# Fitting a minibinder to a peroxiredoxin

A tyrosine stands out on the helical face of this peroxiredoxin from Thermoprotei, with an aromatic patch to one side and a largely hydrophobic surface to the other. What should a two-helix, 68-residue binder place against it?

Target: MSEGKRKLGIVFASGASNRICCLIIYGATALAMGYDVRVHLVNEGLVAFKKDVLPKLSTDDIDLTTFPQYFKPYVETYLKNLKESISSGKVKDWYSWIKELKDLYRDSFKIYACPLAAQFYNIKKEDLADVVDDIKGAEAFLDEVYGGPILYIG

Starting binder: HRHKLSKKERKLLEDLADFLYFQIDFLQEAIEENPDDPEIFESLQDWIDFLMDMVEMIEDVLEEDDNQ

Modelled complex:
């Protein structure tokens, strides 16, 4: 089967740190497989990419209300170990992962802010972390990922 | 055909695989420390299985690069 330039769209709608982990895993893997990856930051996902939010996200910012009560002790053990590994430098934090992906893959990896979400949250381009490339609406995002799958991370 | 991976790309994929193995280890430890509920074990094992599938995908990319 002939290899064309494959595309992956990611609509990122969550401000939770454990959802950014999913963005990194699917994004990095697709980029390494030769995809163009485009991320559209919507709703709380846009808030998470503010310049004074994204570098400070930690395992403490995990939304435990989405887990069943009986599952929470397992999550707490997991997060403790992950936090210790990030603190010791064994594992990169989320900003560092995204920054390295951006620097390595350049034009293959673009992150766009939704203008409606930016207006709703009163977020300007200068409020956003340096990994955010531009403010572009849904039509531009969809056009850039045409023919490829779109993954929604909420 | 895919280009040979750069040194930086290869290191990034190796770091990603290491990260996934850390997540698997963390989940296994969470199961060991909280042994009491079969529904929780099944759910965590499904999550571990998913992460292992991701590791295999990354390792396949690295193996393919080794063969170029």
């Amino acid at each position: 089967m002939s290899e064309g330039k494959r595309k992956l769209g990611i609509v990122f709608a969550s401000g939770a740190s454990n959802r950014i982990c999913c963005l990194i895993i699917y994004g990095a893997t697709a980029l390494a497989m030769g995809y163009d990856v485009r991320v559209h930051l919507v709703n709380e996902g846009l808030v998470a990419f503010k310049k004074d939010v994204l570098p400070k996200l930690s395992t403490d910012d995990i939304d435990l209300t989405t887990f069943p009560q009986y599952f929470k002790p397992y999550v707490e053990t997991y997060l403790k170990n992950l936090k210790e590994s990030i603190s010791s430098g064994k594992v990169k934090d989320w900003y560092s992962w995204i920054k390295e992906l951006k620097d390595l893959y350049r034009d293959s990896f673009k992150i766009y802010a939704c203008p409606l979400a930016a207006q709703f949250y009163n977020i300007k381009k200068e409020d956003l972390a340096d990994v955010v490339d531009d403010i572009k609406g849904a039509e531009a995002f969809l056009d850039e990922v045409y023919g490829g799958p779109i993954l929604y991370i909420g | 055909h895919r280009h040979k991976l750069s040194k930086k790309e290869r290191k990034l994929l190796e770091d990603l695989a290491d990260f996934l193995y850390f997540q698997i280890d963390f989940l296994q430890e969470a199961i060991e420390e909280n042994p009491d509920d079969p529904e929780i074990f099944e759910s965590l094992q499904d999550w571990i299985d998913f992460l292992m599938d991701m590791v295999e995908m990354i390792e396949d990319v690295l193996e393919e690069d080794d063969n170029q």

That tyrosine is the target's Tyr78. Every structure and binding effect described here is computed, not measured. Each design mutates the reference, the best binder so far, and is compared with it. Mutations come in groups, so their individual effects can only be inferred.

## Design 1

Is the variant with F22E, I31L, E39W and L44V likely to gain or lose affinity?

Prediction: Likely neither; affinity probably holds.

On the binder's first helix, Glu22 gives up packing on target Val91 for a hydrogen bond to Ser85 and a salt bridge with Lys90. Leu31 settles against target Tyr74, Val44 loses Phe71, and Trp39 only grazes Tyr70. Gains and losses may cancel, and the starting binder remains the reference.

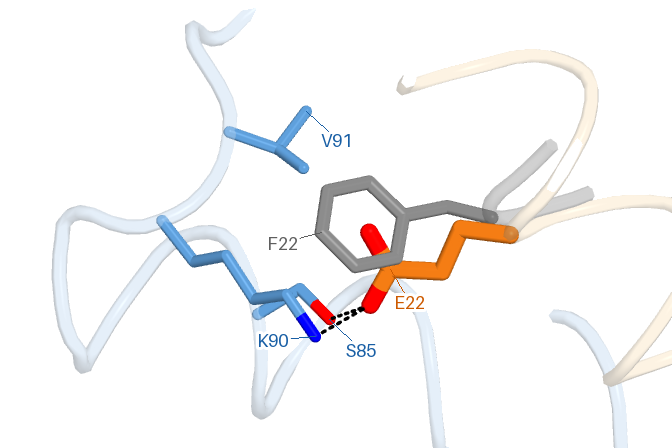
F22E beside target Ser85, Lys90 and Val91, with the old side chain gray, the new one orange and target residues blue. Each close-up shows one of several predicted models, with close polar atoms joined by dashes; a bond that most other predictions lack is treated as absent in the text.

## Design 2

With S6W, E9V, L20M and M54F, does the binder gain or lose affinity?

Prediction: It loses affinity.

In the reference, Ser6 brushes target Leu104, Glu9 lies against Leu104 and Tyr105, and Leu20 and Met54 both touch Ile25. The variant has no reliable pose, so its contacts cannot explain the loss.

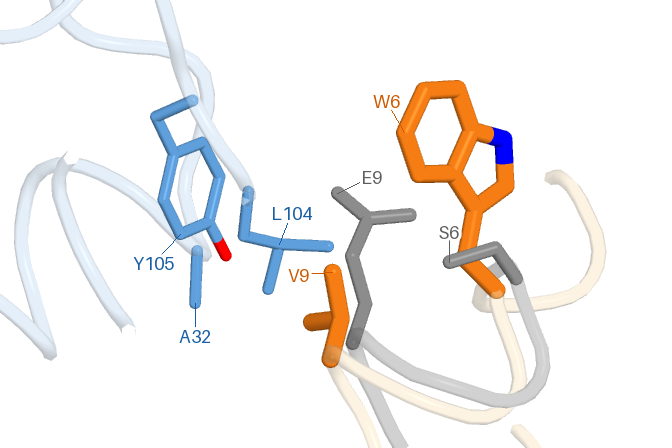
E9V and S6W with target Ala32, Leu104 and Tyr105.

## Design 3

Are R2P, E9Q, D15E and Q23E together neutral for binding?

Prediction: No, they are beneficial.

Gln9 keeps glutamate's packing, and its amide, able to donate a hydrogen bond, now forms one with the backbone of target Leu104. This may contribute to the gain. Glu15 preserves the salt bridge to target Lys92, though it approaches the like-charged Glu100. Glu23 retains the hydrogen bond to target Tyr78, and Pro2 makes no lasting contact. This design becomes the reference.

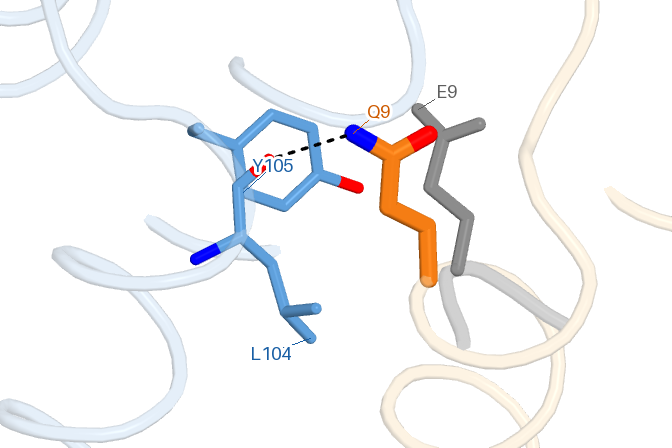
E9Q with target Leu104 and Tyr105.

## Design 4

Is the effect of Q9M, E39M, I58H and V61M on affinity positive, negative or null?

Prediction: Strongly negative.

Methionine cannot supply Gln9's side-chain hydrogen bond, and it is longer than Val61, which sits against target Ala32 and Met33. Either might matter, but no dependable pose emerges to tell us.

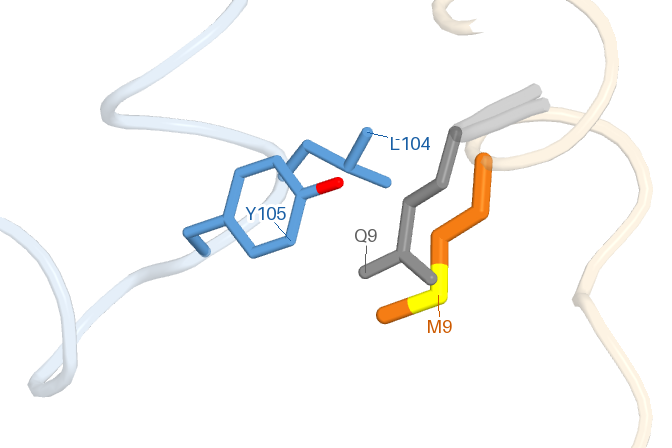
Q9M with target Leu104 and Tyr105.

## Design 5

Do L13F, E15D, L16I and F50A compromise binding?

Prediction: Yes, they compromise it.

Phe13 extends from target Ala32 to Ala28 and Tyr105, and Asp15 keeps the Lys92 salt bridge. However, Ile16 loses target Ile25 and Ala50 loses Tyr26. Thinner hydrophobic cover over these neighbors is one plausible cause.

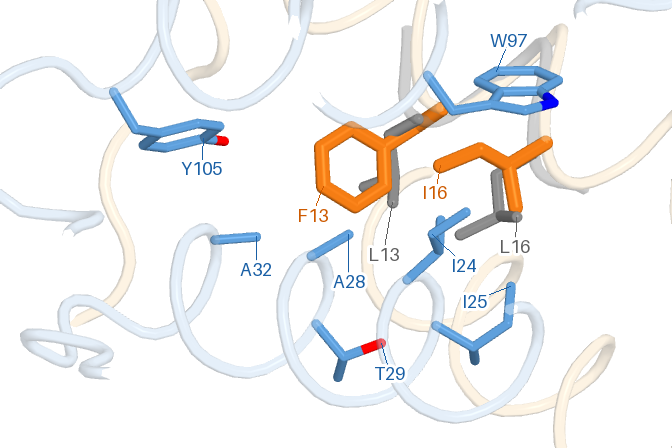
L16I and L13F with target Ile25, Ala28, Ala32, Trp97 and Tyr105.

## Design 6

Are Q9W, F26W, I40V and I58T likely to raise or lower affinity?

Prediction: Likely to lower it sharply.

Tryptophans replace both the hydrogen-bonding Gln9 and Phe26, which rests on target Thr77, Tyr78 and Asn81. On the binder's second helix, Ile40 shrinks beside the target's aromatic patch. With the pose uncertain, the cause stays open.

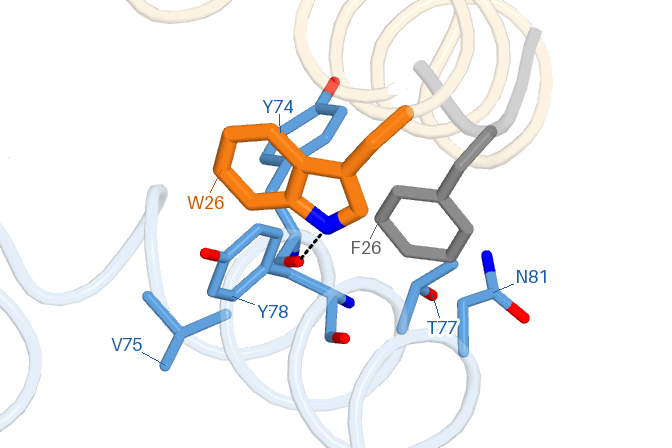
F26W with target Tyr74, Thr77, Tyr78 and Asn81.

## Design 7

Does the variant carrying H3W, F26Y, W47F and V61F gain or lose affinity?

Prediction: It loses a great deal.

His3 had touched target Gly34, and Trp47 had touched Phe71. Binder positions 26 and 61 both grow, so crowding is conceivable, but there is no trustworthy pose to check.

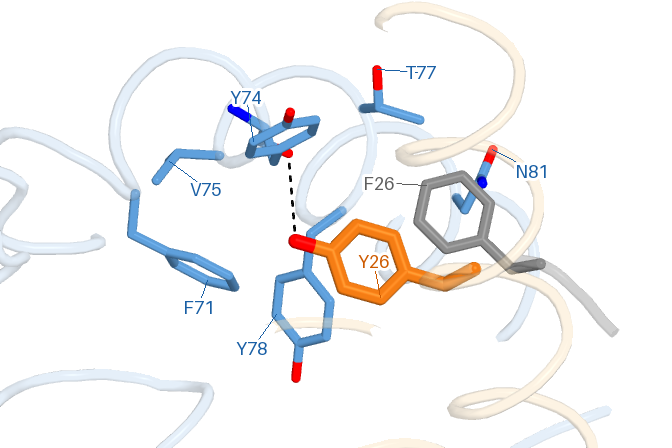
F26Y with target Tyr74, Thr77, Tyr78 and Asn81.

## Design 8

Is the combination of K8S, F19L, M57L and V61T neutral for binding?

Prediction: No, it is highly detrimental.

The ring of Phe19 spans target Cys21, Leu82, Val91 and Trp94, whereas leucine reaches only Val91 and Trp97. Polar Thr61 lets go of target Ala32 and Met33, Leu57 shifts from Thr29 to Met33, and Ser8 stays on Leu104. The loss may reflect poorer hydrophobic packing in two places.

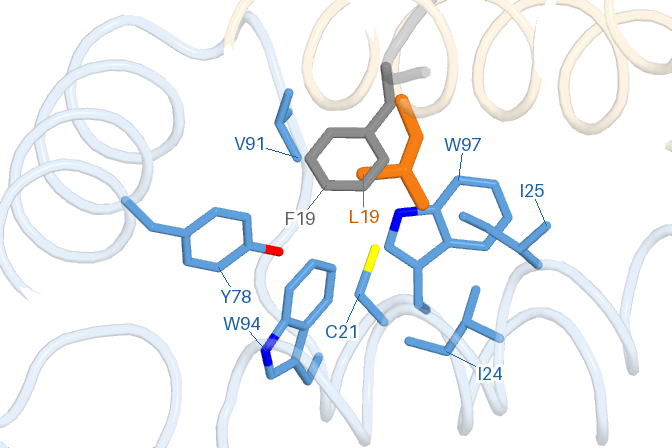
F19L with target Cys21, Val91, Trp94 and Trp97.

## Design 9

Do L13F, F22E, F26L and W47F have a positive, negative or null effect on affinity?

Prediction: Markedly negative.

Phe13 again broadens its contacts, and Glu22 again pairs with target Lys90. Leu26 trades target Thr77 for Leu82, Phe47 leaves Phe71, and the binder's Asn34 loses its hydrogen bond to Tyr74. A looser hold on the aromatic patch may be responsible.

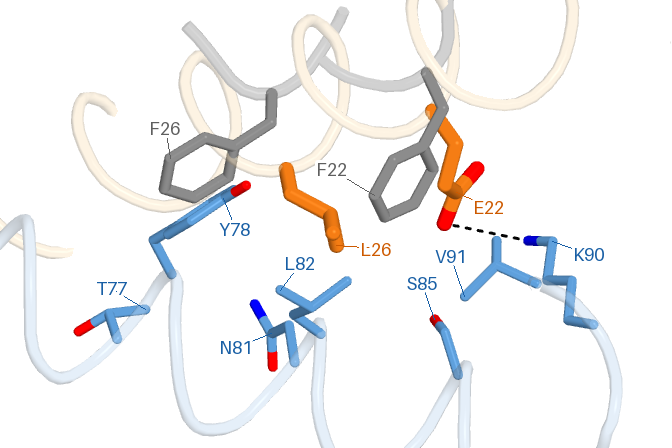
F26L and F22E with target Thr77, Tyr78, Asn81, Leu82 and Lys90.

## Design 10

Is binding compromised by L13F, E23A, A30I and E39Y?

Prediction: Yes, it is.

Ala23 cannot hydrogen-bond to target Tyr78 and scarcely reaches it. Ile30 stays on target Tyr74, while Tyr39 retreats from Tyr70. Phe13 adds target Ala28 but, as in the other designs containing it, the binder's Leu5 loses Ala32, suggesting that the ring displaces a neighbor.

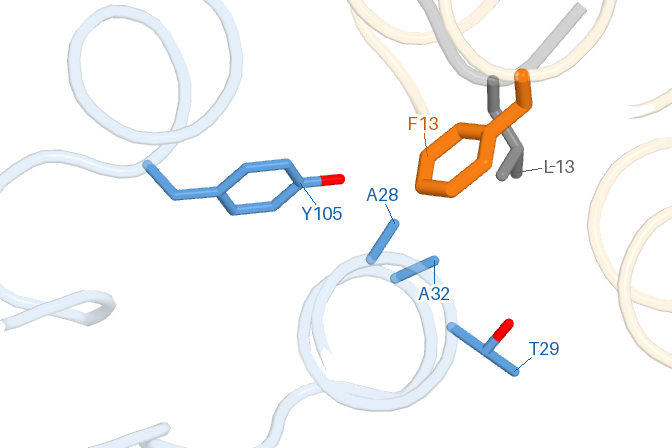
L13F with target Ala28, Thr29, Ala32 and Tyr105.

## Design 11

Is affinity likely to rise or fall with K8Y, Q9Y, F19K and L20A?

Prediction: Likely to fall steeply.

Lys19 would bring a charge into the hydrophobic pocket by target Trp94, which is usually costly. Ala20 shortens a side chain that touched target Ile25, and two tyrosines replace the residues on Leu104. No convincing pose is found, so these remain suspicions.

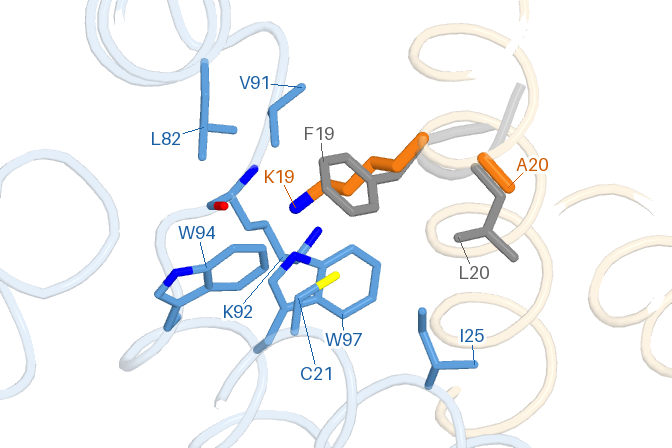
F19K and L20A laid onto the earlier design's pose, with target Cys21, Ile25, Leu82, Val91 and Trp94.

## Design 12

Do F22L, F26P, N34A and L44F bring a gain or a loss of affinity?

Prediction: Neither; affinity is roughly conserved.

Leu22 and Pro26 only skim the target, and Ala34 forfeits the hydrogen bond to target Tyr74. Phe44 adds target Tyr70 to Phe71 and Tyr74. That may compensate, but the contacts do not really explain why a helix-disrupting proline is tolerated. The reference is unchanged.

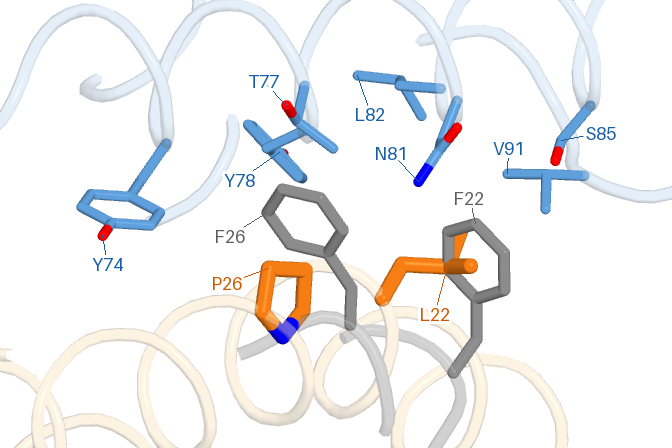
F26P and F22L with target Tyr74, Tyr78, Leu82, Ser85 and Val91.

## Design 13

Are H3P, F22W, S43V and L44A neutral as far as binding goes?

Prediction: No, they improve it.

Where Phe22 rested on target Ser85, the broader Trp22 covers Tyr78, Asn81 and Leu82. Val43 offers a nonpolar surface to target Tyr70 as well as Phe71, and Pro3 stays on Gly34. The added packing seems to outweigh what the small Ala44 surrenders. This design is the new reference.

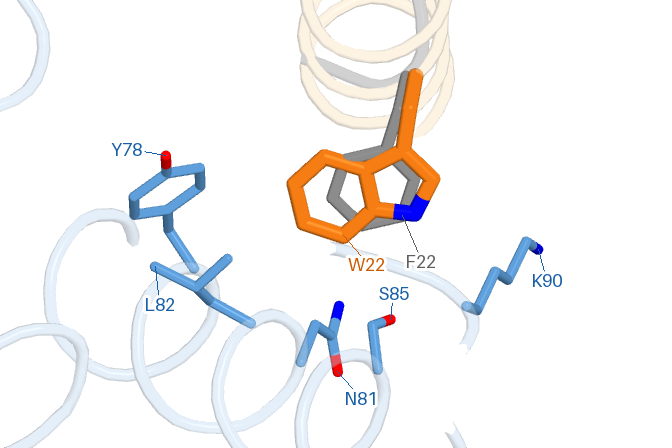
F22W with target Tyr78, Asn81, Leu82 and Ser85.

## Design 14

Is the effect of P2M, L13Y, W22T and E39Y on affinity positive, negative or null?

Prediction: Essentially null.

Thr22 abandons tryptophan's packing. Tyr13, however, hydrogen-bonds to target Tyr105 and the backbone of Ala28 and Ala32, which phenylalanine cannot do, and this may offset the loss. Met2 moves from target Met33 to Ala32, and Tyr39 stays on Tyr70. The reference stands.

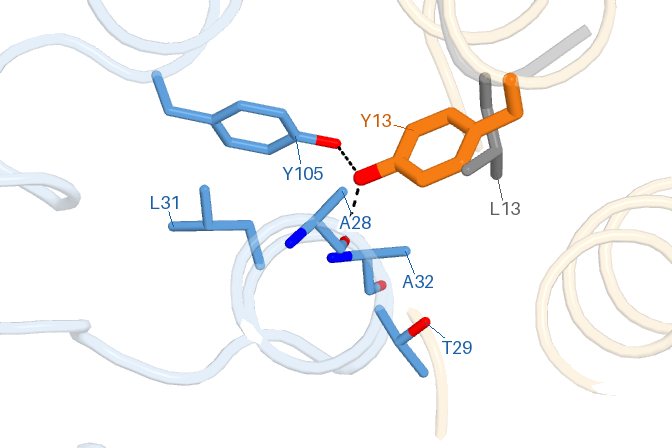
L13Y with target Ala28, Ala32 and Tyr105.

## Design 15

Do K8Q, L13M, L20K and E23W compromise binding relative to the reference?

Prediction: Yes, they weaken it.

Gln8 keeps target Leu104, Met13 adds Ala28, and Trp23 adds Phe67. Lys20 still touches target Ile25 but carries a charge toward that nonpolar surface, a possible penalty. The contacts alone do not account for the decline.

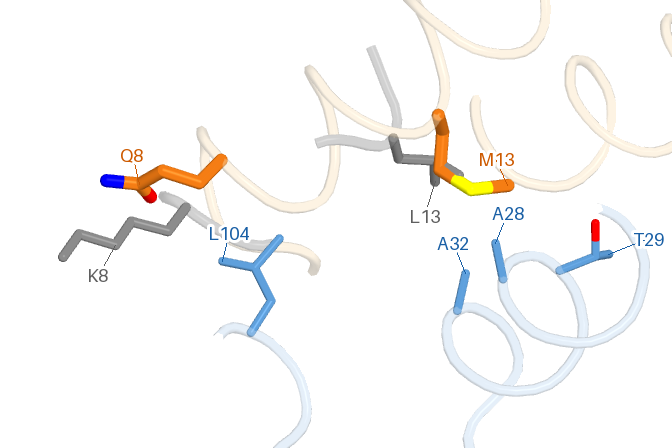
L13M and K8Q with target Ala28, Ala32 and Leu104.

## Design 16

Is the variant with L27F, A30V, I40V and W47L likely to gain or lose affinity?

Prediction: Likely to gain affinity.

Leu27 had no stable contact, but Phe27 bridges target Phe71 and Tyr78. Val30 stays on target Tyr74, Val40 adds Tyr70 and Phe71 to Tyr74, and Leu47 reaches Phe67 as well as Phe71. Together they appear to fit the aromatic patch more closely, and all four are kept. I40V also appeared in design 6, so its company matters.

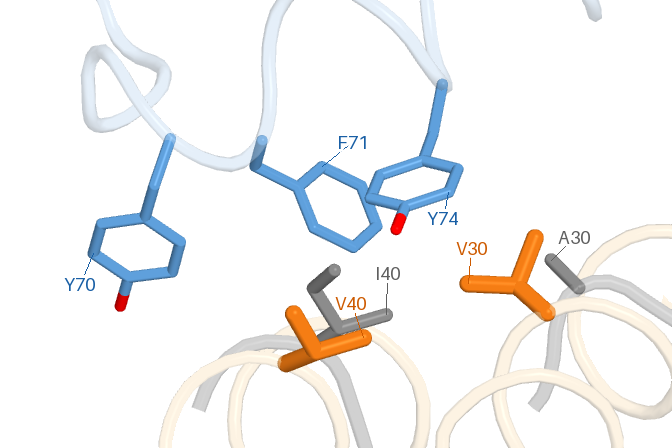
I40V and A30V with target Tyr70, Phe71 and Tyr74.

## What the target wants

Design 16, which inherits the mutations of designs 3 and 13, is the best overall. It is predicted to bind far better than the starting binder, through a confidently modelled interface.

Final binder: HPPKLSKKQRKLLEELADFLYWEIDFFQEVIEENPDDPEVFEVAQDLIDFLMDMVEMIEDVLEEDDNQ

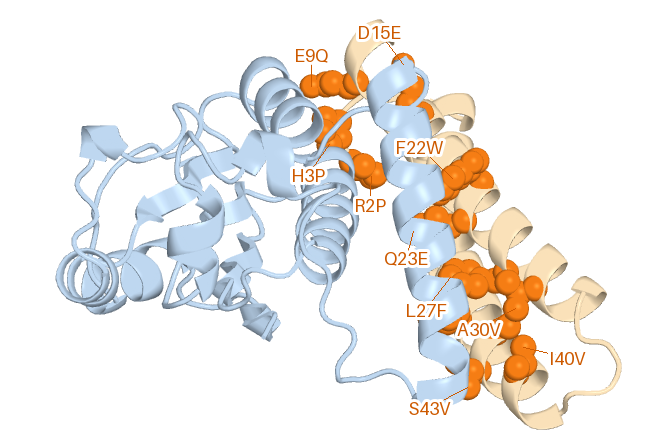
The final complex, with the target pale blue, the binder pale orange and side chains that differ from the start as orange spheres.

The predictions favor aromatic side chains along the binder's first helix: Phe19 against target Leu82, Val91 and Trp94, and Trp22, Phe26 and Phe27 around Tyr78, although positions 22 and 26 can change in some combinations. For the target's patch of Phe67, Tyr70, Phe71 and Tyr74, they favor compact aliphatic residues at binder positions 30, 40, 43, 44 and 47.

Toward the other end, the favored binder places Leu12, Leu13 and Leu16 over target Ala32, Trp97 and Leu101, and Met54, Met57 and Val61 along Ile25, Tyr26, Thr29 and Met33. Its polar links run from Gln9 to the target's Leu104 backbone, Glu15 to Lys92, Glu23 to Tyr78 and Asn34 to Tyr74.

The predictions argue against hydrophobic or aromatic replacements at binder position 9, phenylalanine at 13, and replacing Phe19, Leu20 or Val61. Every design with such a change fares worse, though none tests it alone.